The starting design is a 65-residue minibinder that lays two helices against a mostly helical surface of an ArsR-family DNA-binding transcriptional regulator.

Target: MTDQLTKVFAALADPTRRDMVARLSVADATVNELAAPYEVSVQAVSKHLKVLEDSGLVTRTREAQRRPVHLEDNVFDLMTKWIERYRQQAEERYQRLDAVLDTMDTDSSAAPATDSPENSRTGA

Starting binder: MRVSRKLKRKILDLAEFFREMAEEIEEQLEAADDDDDDGDELREQLEALKSMADFFTDLAERADS

Folding the sequences together gives this model.
Amino acid sequence: MTDQLTKVFAALADPTRRDMVARLSVADATVNELAAPYEVSVQAVSKHLKVLEDSGLVTRTREAQRRPVHLEDNVFDLMTKWIERYRQQAEERYQRLDAVLDTMDTDSSAAPATDSPENSRTGA
Amino acid sequence: MRVSRKLKRKILDLAEFFREMAEEIEEQLEAADDDDDDGDELREQLEALKSMADFFTDLAERADS
């Protein structure tokens, strides 16, 4: 799995970021516009947007004094092409699945909380 | 920004992909039966895969509204 795909799946592991992506799929929005309907702080939305932007799922542009956030279509195309290869190489999908699940399971910076990391080499 | 019909189909394909992976984990749980302690990890993976499948399904539905 590519490094970008790892970041994409990690970004989508959070339900708030998933909701933001769903909102952006309907219309572009600024940080303030994303925060307003949920009465979530602009700071919280900005942190989530940075993760989404770092993964390539969104971009920000400058439109005069606005900075709208755009959902990137090409990332979905990248994911779809990966799936096509996955279906042809079923044996390798265990390795790819583990990578996806690891990225979704990153409590990130606080991850030492995993008492049992469970890369079981003997359990199968 | 609105999602095109082609993008909607790609998002639905992503939803099916995660659902197929979830089905594979379910089969492993059934094959492992009650004899295997690794079932807890498989159940956590199953929940994560189902959540992702549900997300892409919802995303595709919103894209068409």
């Amino acid at each position: 799995m590519t490094d970008q795909l790892t970041k994409v799946f990690a970004a989508l592991a959070d339900p708030t970021r998933r909701d933001m992506v769903a909102r952006l799929s309907v219309a572009d929005a600024t940080v303030n516009e994303l925060a307003a309907p949920y009465e979530v702080s602009v700071q919280a939305v900005s942190k989530h947007l940075k993760v989404l932007e770092d993964s390539g799922l969104v971009t920000r542009t400058r439109e005069a004094q606005r900075r709208p956030v755009h959902l990137e279509d090409n990332v979905f195309d990248l994911m779809t092409k990966w799936i096509e290869r996955y279906r042809q190489q079923a044996e390798e999908r265990y390795q790819r699945l583990d990578a996806v699940l690891d990225t979704m399971d990153t409590d990130s910076s606080a991850a030492p909380a995993t008492d049992s990391p469970e890369n079981s080499r003997t359990g199968a | 920004m609105r999602v095109s019909r082609k993008l909607k189909r790609k998002i639905l394909d992503l939803a099916e992909f995660f659902r197929e992976m979830a089905e594979e984990i379910e089969e492993q749980l059934e094959a492992a039966d009650d004899d295997d302690d690794d079932g807890d990890e498989l159940r956590e993976q199953l929940e994560a895969l189902k959540s992702m499948a549900d997300f892409f399904t919802d995303l595709a539905e919103r894209a068409d509204s």

Binder helix 1 runs along target Phe76, Met79 and Ile83, while helix 2 covers target Leu12, Val21 and Ala22. Binder Lys10, Glu20 and Arg62 form salt bridges with target Asp77, Arg87 and Asp19, respectively. All structures and binding effects are computed rather than measured. Each round alters the working design, the best binder so far, and is compared with it.

## Round 1

p.Met52Thr and p.Arg62Ile replace a methionine touching target Leu12 and an arginine contacting target Asp19, Ala22 and Val26. Predicted binding outlook: strongly negative. No reliable pose emerges, perhaps because threonine has less reach and isoleucine cannot form a salt bridge.

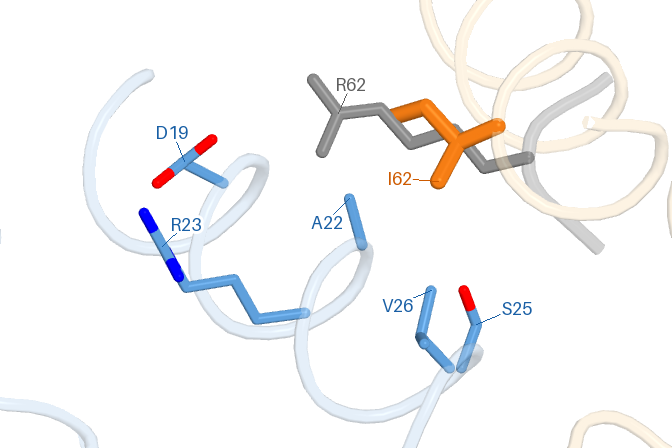
Binder p.Arg62Ile near target Asp19, Ala22 and Val26, with the old side chain gray, the new one orange and target residues blue. Throughout, dashed lines are the polar contacts of just the one model drawn; a bond that most other predictions lack is treated as absent in the text.

## Round 2

p.Gln45Met changes a residue without steady contacts, and p.Leu59Phe one resting on target Val21, Ala22, Ser25 and Phe76. The variant's predicted engagement with the target fades. Its placement is uncertain; a rigid ring may crowd the space that leucine fills.

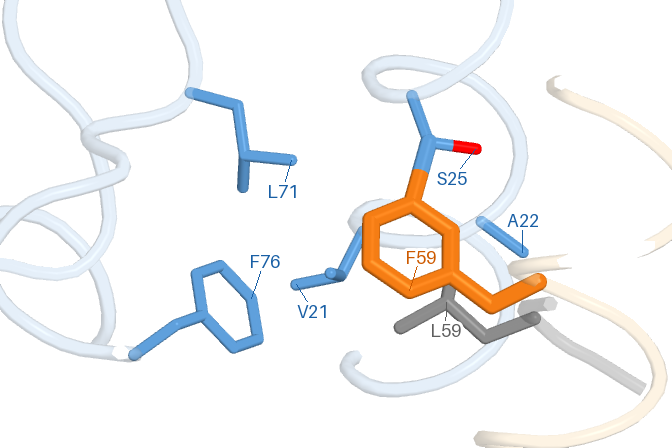
Binder p.Leu59Phe near target Val21, Ala22, Ser25 and Phe76.

## Round 3

p.Leu14Ala and p.Phe18Leu alter helix 1 where it meets target Met79 and Ile83, and Phe9, respectively. The modeling suggests that the pair loosens binding. No dependable pose results, plausibly because both reduce the hydrophobic surface available for burial.

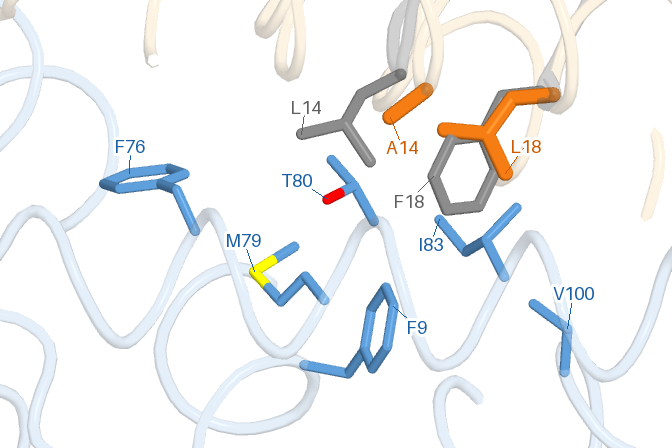
Binder p.Leu14Ala and p.Phe18Leu near target Phe9, Met79 and Ile83.

## Round 4

p.Met21Leu and p.Glu24Asp change helix 1 residues lacking steady contacts. Predicted binding outlook: neutral. Binder Leu21 reaches target Tyr86 and Leu97, and Asp24 grazes target Tyr94, but these contacts bring no evident gain. Neither substitution is kept.

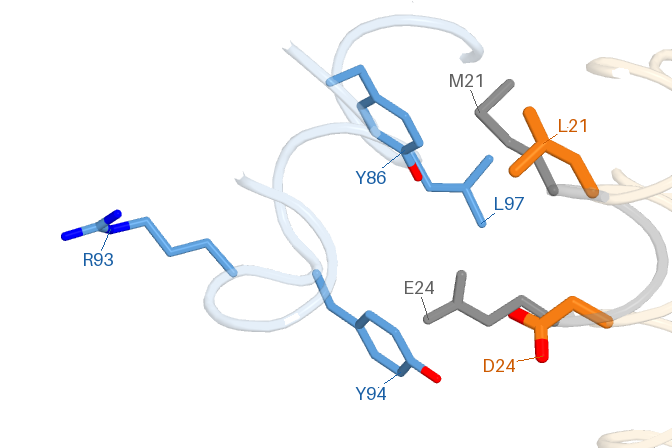
Binder p.Met21Leu and p.Glu24Asp near target Tyr86, Tyr94 and Leu97.

## Round 5

p.Lys10Thr replaces the salt-bridge partner of target Asp77, while p.Asp38Ser lies outside the interface. Predicted engagement remains steady. Binder Thr10 and Leu14 now meet target Phe76, possibly offsetting the lost charge pair. The working design stands.

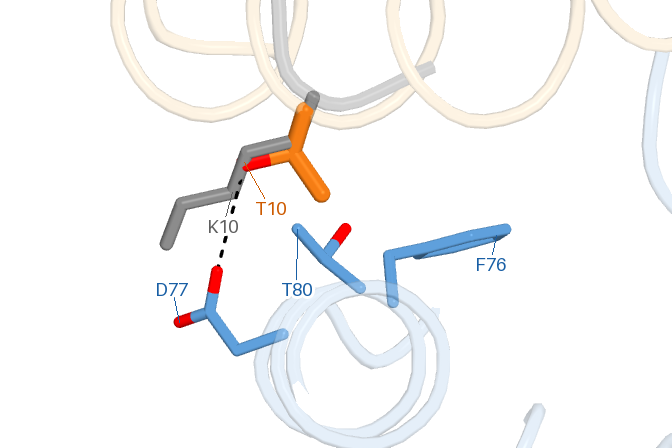
Binder p.Lys10Thr near target Phe76, Asp77 and Thr80.

## Round 6

p.Met1Ser changes the terminal residue lying on target Asp73, and p.Glu20Ala removes the salt bridge to target Arg87. The modeled complex suggests tighter binding, and both are carried forward. Binder Ser1 brushes target Leu24, Ser25 and Ala27; Ala20 has no steady partner. The contacts do not explain the gain, though alanine generally favors helices.

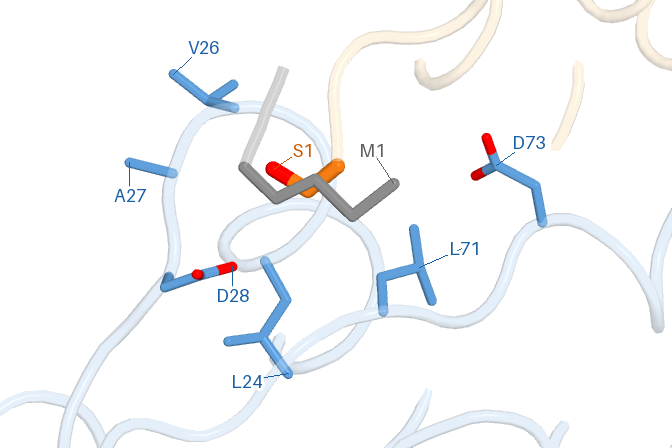
Binder p.Met1Ser near target Leu24, Ala27 and Asp73.

## Round 7

p.Ser4Arg and p.Asp38Glu alter residues with no lasting target contact. Predicted binding outlook: little changed. Binder Arg4 hydrogen-bonds to the backbone of target Ser25, while binder Leu59 loses target Val21, so the effects may cancel. Neither is kept.

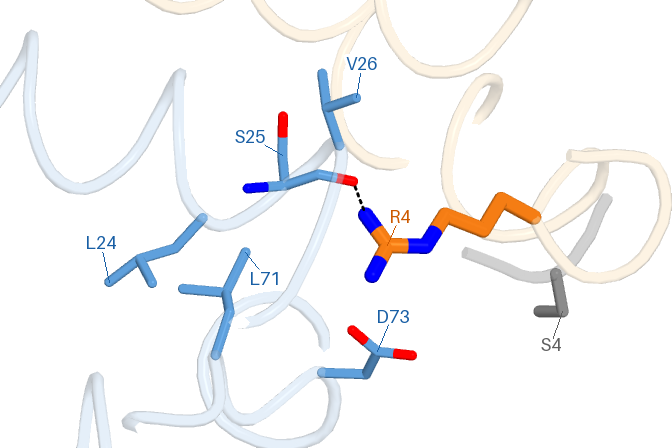
Binder p.Ser4Arg near target Leu24, Ser25 and Val26.

## Round 8

p.Ser1Phe replaces the serine skimming target Leu24, Ser25 and Ala27, and p.Glu41Ala a noncontacting residue. Engagement is predicted to weaken. Binder Phe1 lies against target Ser25, Leu71, Glu72 and Asp73, while binder Leu59 loses target Val21. This largely polar patch may suit a bulky hydrophobe poorly.

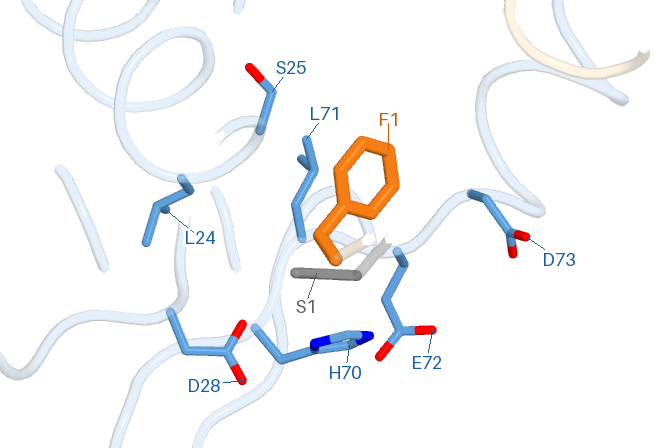
Binder p.Ser1Phe near target Ser25, Leu71, Glu72 and Asp73.

## Round 9

p.Glu41Arg reverses a charge outside the interface, and p.Phe55Tyr modifies the ring against target Leu12, Arg18 and Val21. The modeling suggests much looser binding, with no reliable pose. The added hydroxyl may be costly to bury on this mostly nonpolar surface.

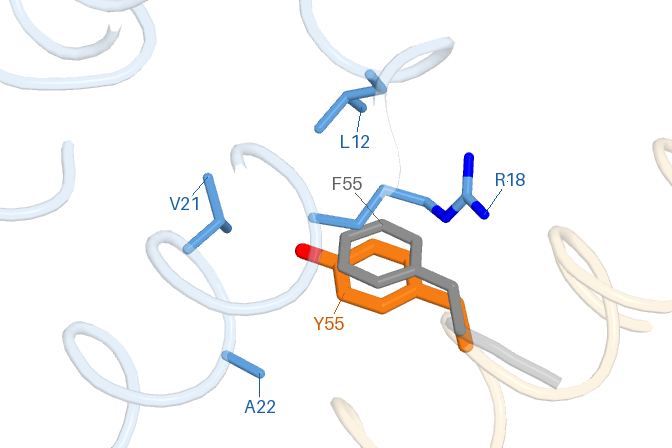
Binder p.Phe55Tyr near target Leu12, Arg18 and Val21.

## Round 10

p.Leu7Val and p.Leu49Ile replace leucines touching target Asp73 and Phe76, and Leu101, respectively. Predicted binding outlook: positive, so both join the working design. Binder Val7 keeps its partners, Ile49 has none, and Lys10 gains target Phe76. The shorter valine may let helix 1 settle more snugly, though neither substitution is tested alone.

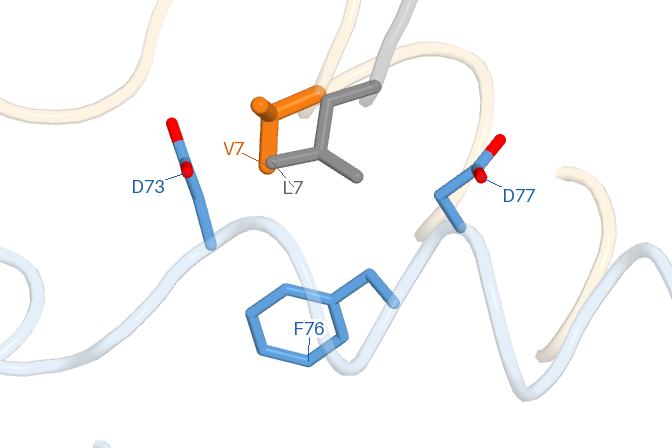
Binder p.Leu7Val near target Asp73, Phe76 and Asp77.

## Round 11

p.Leu14Ala replaces a leucine now nestled among target Phe76, Met79, Thr80 and Ile83, and p.Asp38Glu lies outside the interface. Predicted engagement fades sharply. Binder Ala14 only grazes target Met79 and Ile83, and binder Lys10 loses target Thr80. Since Glu38 appeared tolerated in round 7, a cavity at position 14 is the likelier cause.

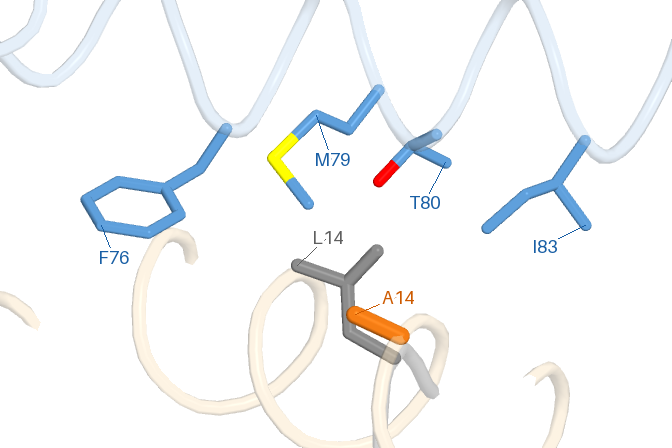
Binder p.Leu14Ala near target Phe76, Met79, Thr80 and Ile83.

## Round 12

p.Arg2Glu changes a loop residue brushing target Ser25 and Val26, and p.Met52Leu the contact with target Leu12. The modeled complex suggests far looser binding. Binder Glu2 has no steady partner and Leu52 scarcely reaches target Leu12; binder Val3 and Val7 lose target Ser25 and Phe76, respectively. Either charge reversal or shorter reach could be responsible.

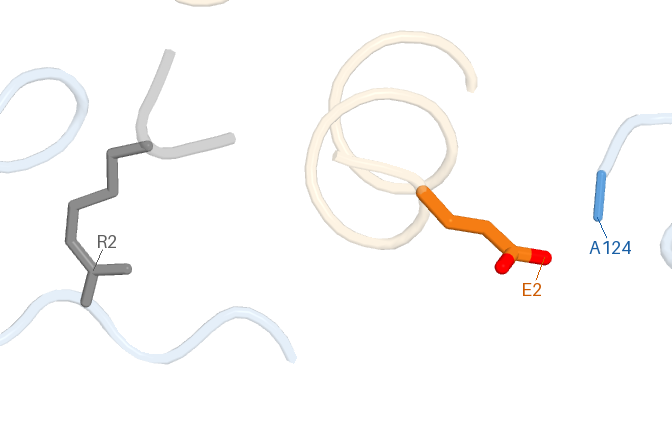
Binder p.Arg2Glu near target Ala124, with the old binder laid onto the new pose.

## Round 13

p.Phe18Leu replaces the ring touching target Phe9, and p.Glu24Arg a residue without steady contacts. Predicted binding outlook: strongly negative. No trustworthy pose forms. As in round 3, lost aromatic packing may matter, although the new positive charge could also contribute.

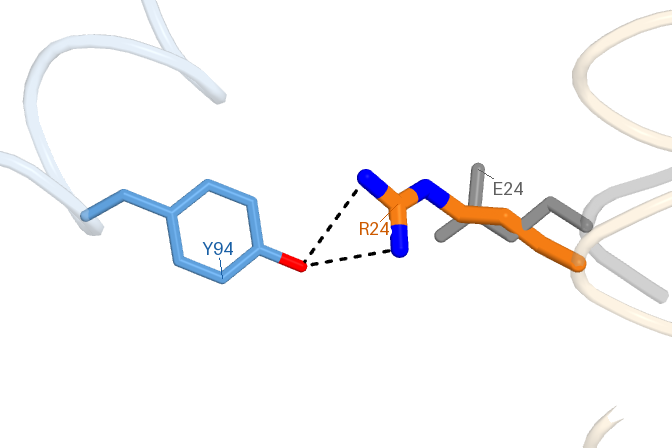
Binder p.Glu24Arg near target Tyr94.

## Round 14

p.Ile11Leu and p.Phe17Ala change residues lying on target Phe76, and Ile83 and Tyr86, respectively. Predicted engagement declines. The pose shifts: binder Leu11 keeps target Phe76 and Ala17 keeps only Ile83. Binder Lys10 gains a salt bridge to target Asp73, but it and Val7 leave target Phe76. The missing ring may have helped position helix 1.

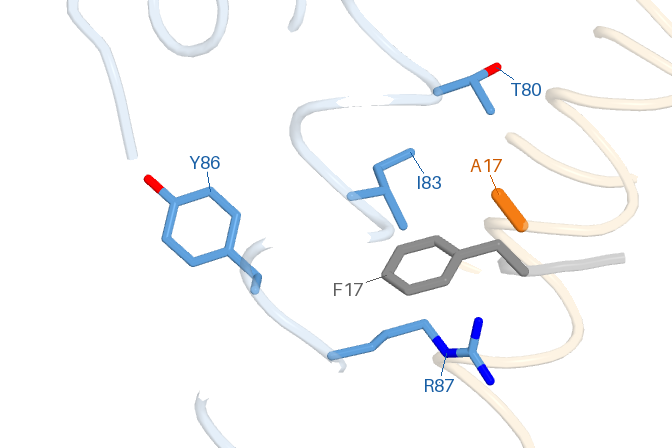
Binder p.Phe17Ala near target Ile83 and Tyr86.

## Round 15

p.Phe55Arg and p.Phe56Leu replace rings covering target Leu12, Arg18 and Val21, and Phe76 and Met79, respectively. The modeled complex suggests looser binding. In a shifted pose, binder Arg55 hydrogen-bonds to the backbone of target Phe9 and touches Leu12 and Ala13, while binder Leu56 makes only glancing contacts. The hydrogen bond apparently cannot compensate for lost aromatic packing.

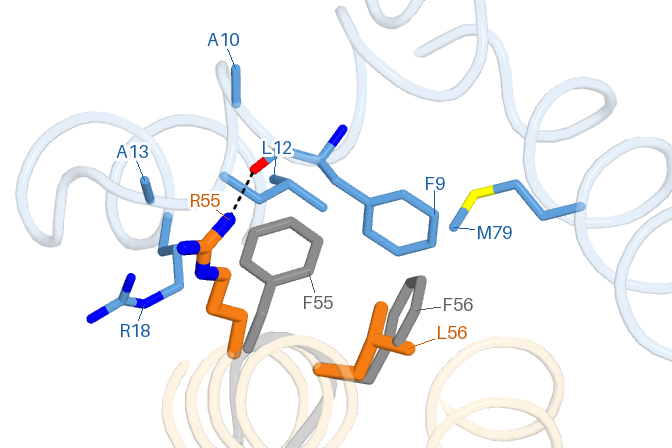
Binder p.Phe55Arg and p.Phe56Leu near target Phe9, Leu12 and Met79, with the old binder laid onto the new pose.

## Round 16

p.Leu14Ala and p.Phe55Tyr alter both helices, at the patches around target Met79 and Leu12. Predicted binding outlook: strongly negative. No reliable pose is found, consistent with a cavity on one helix and an unwelcome polar group on the other.

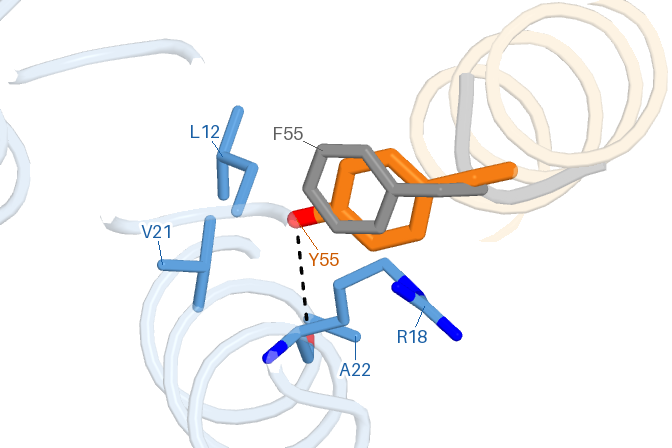
Binder p.Phe55Tyr near target Leu12, Arg18, Val21 and Ala22.

## Round 17

p.Leu14Ala is paired with p.Met52Leu, again changing contacts around target Met79 and Leu12. Predicted engagement falls steeply, and placement is uncertain. Both side chains lose reach, which probably leaves the hydrophobic interface underfilled.

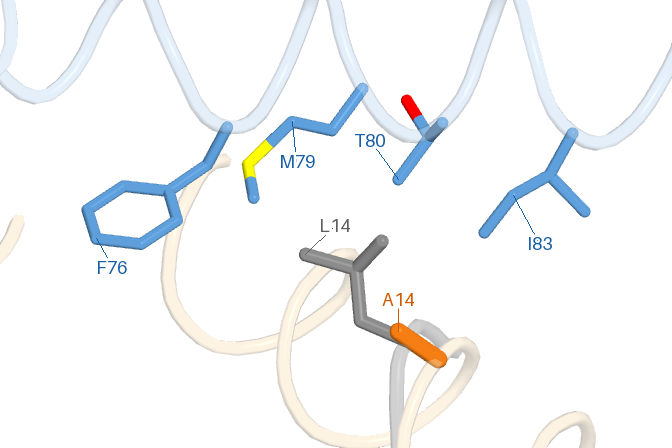
Binder p.Leu14Ala near target Phe76, Met79 and Ile83, with the variant laid onto the earlier design's pose.

## Round 18

p.Arg2Glu replaces the arginine brushing target Ser25 and Val26, and p.Glu24Asp a noncontacting residue. The modeled complex suggests much looser binding. Neither new residue has a steady partner, and binder Val3 leaves target Ser25. Asp24 appeared tolerated in round 4, which points to Glu2; repulsion by acidic target residues is possible, but the contacts do not establish it.

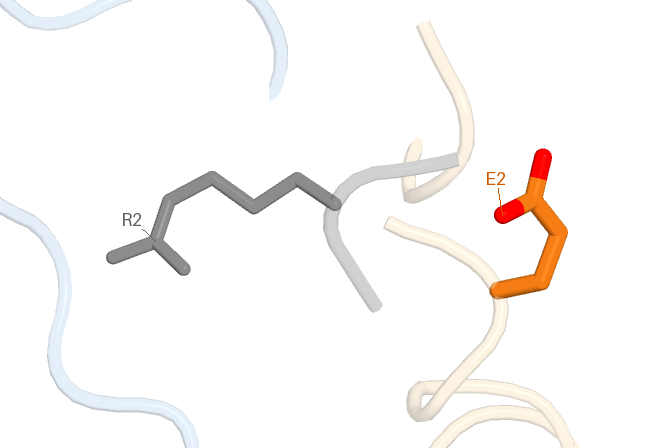
Binder p.Arg2Glu, with the old binder laid onto the new pose and no target residue close enough to draw.

## Round 19

p.Asp13Thr replaces an aspartate grazing target Thr80, and p.Glu41Arg lies outside the interface. Predicted binding outlook: positive, and both are kept. Binder Thr13 settles against target Thr80, and binder Met52 gains target Phe9. An uncharged, methyl-bearing residue may suit this edge, although Arg41 could help indirectly. Its tolerance here makes Tyr55 the likelier cause of the loss in round 9.

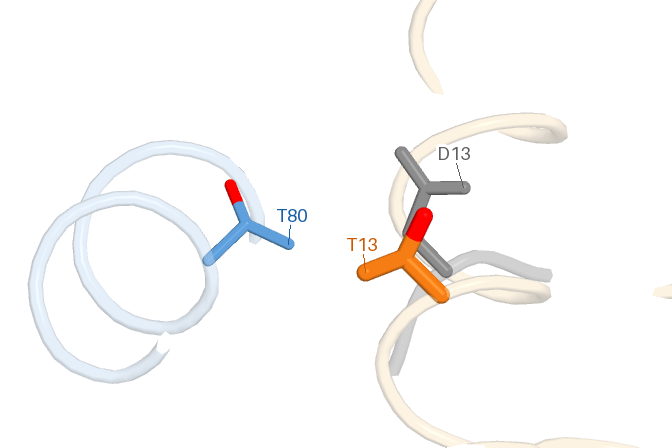
Binder p.Asp13Thr beside target Thr80.

## Final design

The best design overall combines p.Met1Ser, p.Leu7Val, p.Asp13Thr, p.Glu20Ala, p.Glu41Arg and p.Leu49Ile. It is predicted to bind far better than the start, with a confidently modeled interface.

Final binder: SRVSRKVKRKILTLAEFFRAMAEEIEEQLEAADDDDDDGDRLREQLEAIKSMADFFTDLAERADS

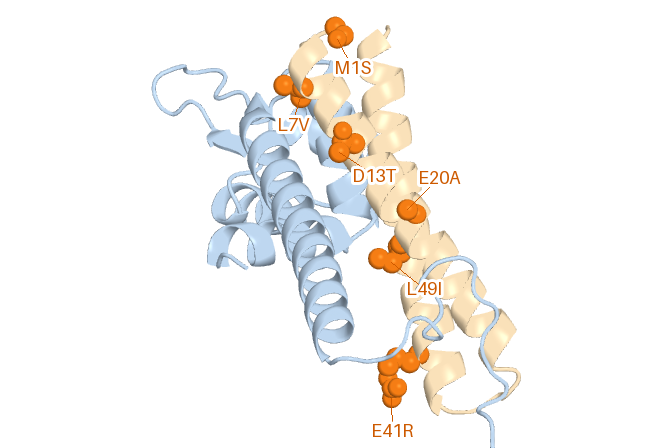
The final complex, with the target pale blue, the binder pale orange and side chains differing from the start as orange spheres.

The predictions favor a well-filled hydrophobic center, though paired substitutions leave individual contributions uncertain. On helix 1, binder Val7 and Ile11 cover target Phe76, Leu14 fills the space by target Met79 and Ile83, and the rings of Phe17 and Phe18 meet target Trp82 and Ile83, and Phe9, respectively. On helix 2, target Leu12 appears to prefer the long, flexible Met52 and nonpolar Phe55, while binder Phe56 and Leu59 enclose target Phe76.

At the rim, the predictions favor a small residue at binder position 1, threonine at 13 and arginine at 2 and 62, the last hydrogen-bonding to the backbone of target Ala22. Binder Lys10 still pairs with target Asp77, but that salt bridge appears dispensable. The predictions argue against shrinking the central hydrophobes, adding bulk at binder positions 1 or 59, placing a polar group at 55 or an acid at 2, and counting on extra peripheral contacts alone.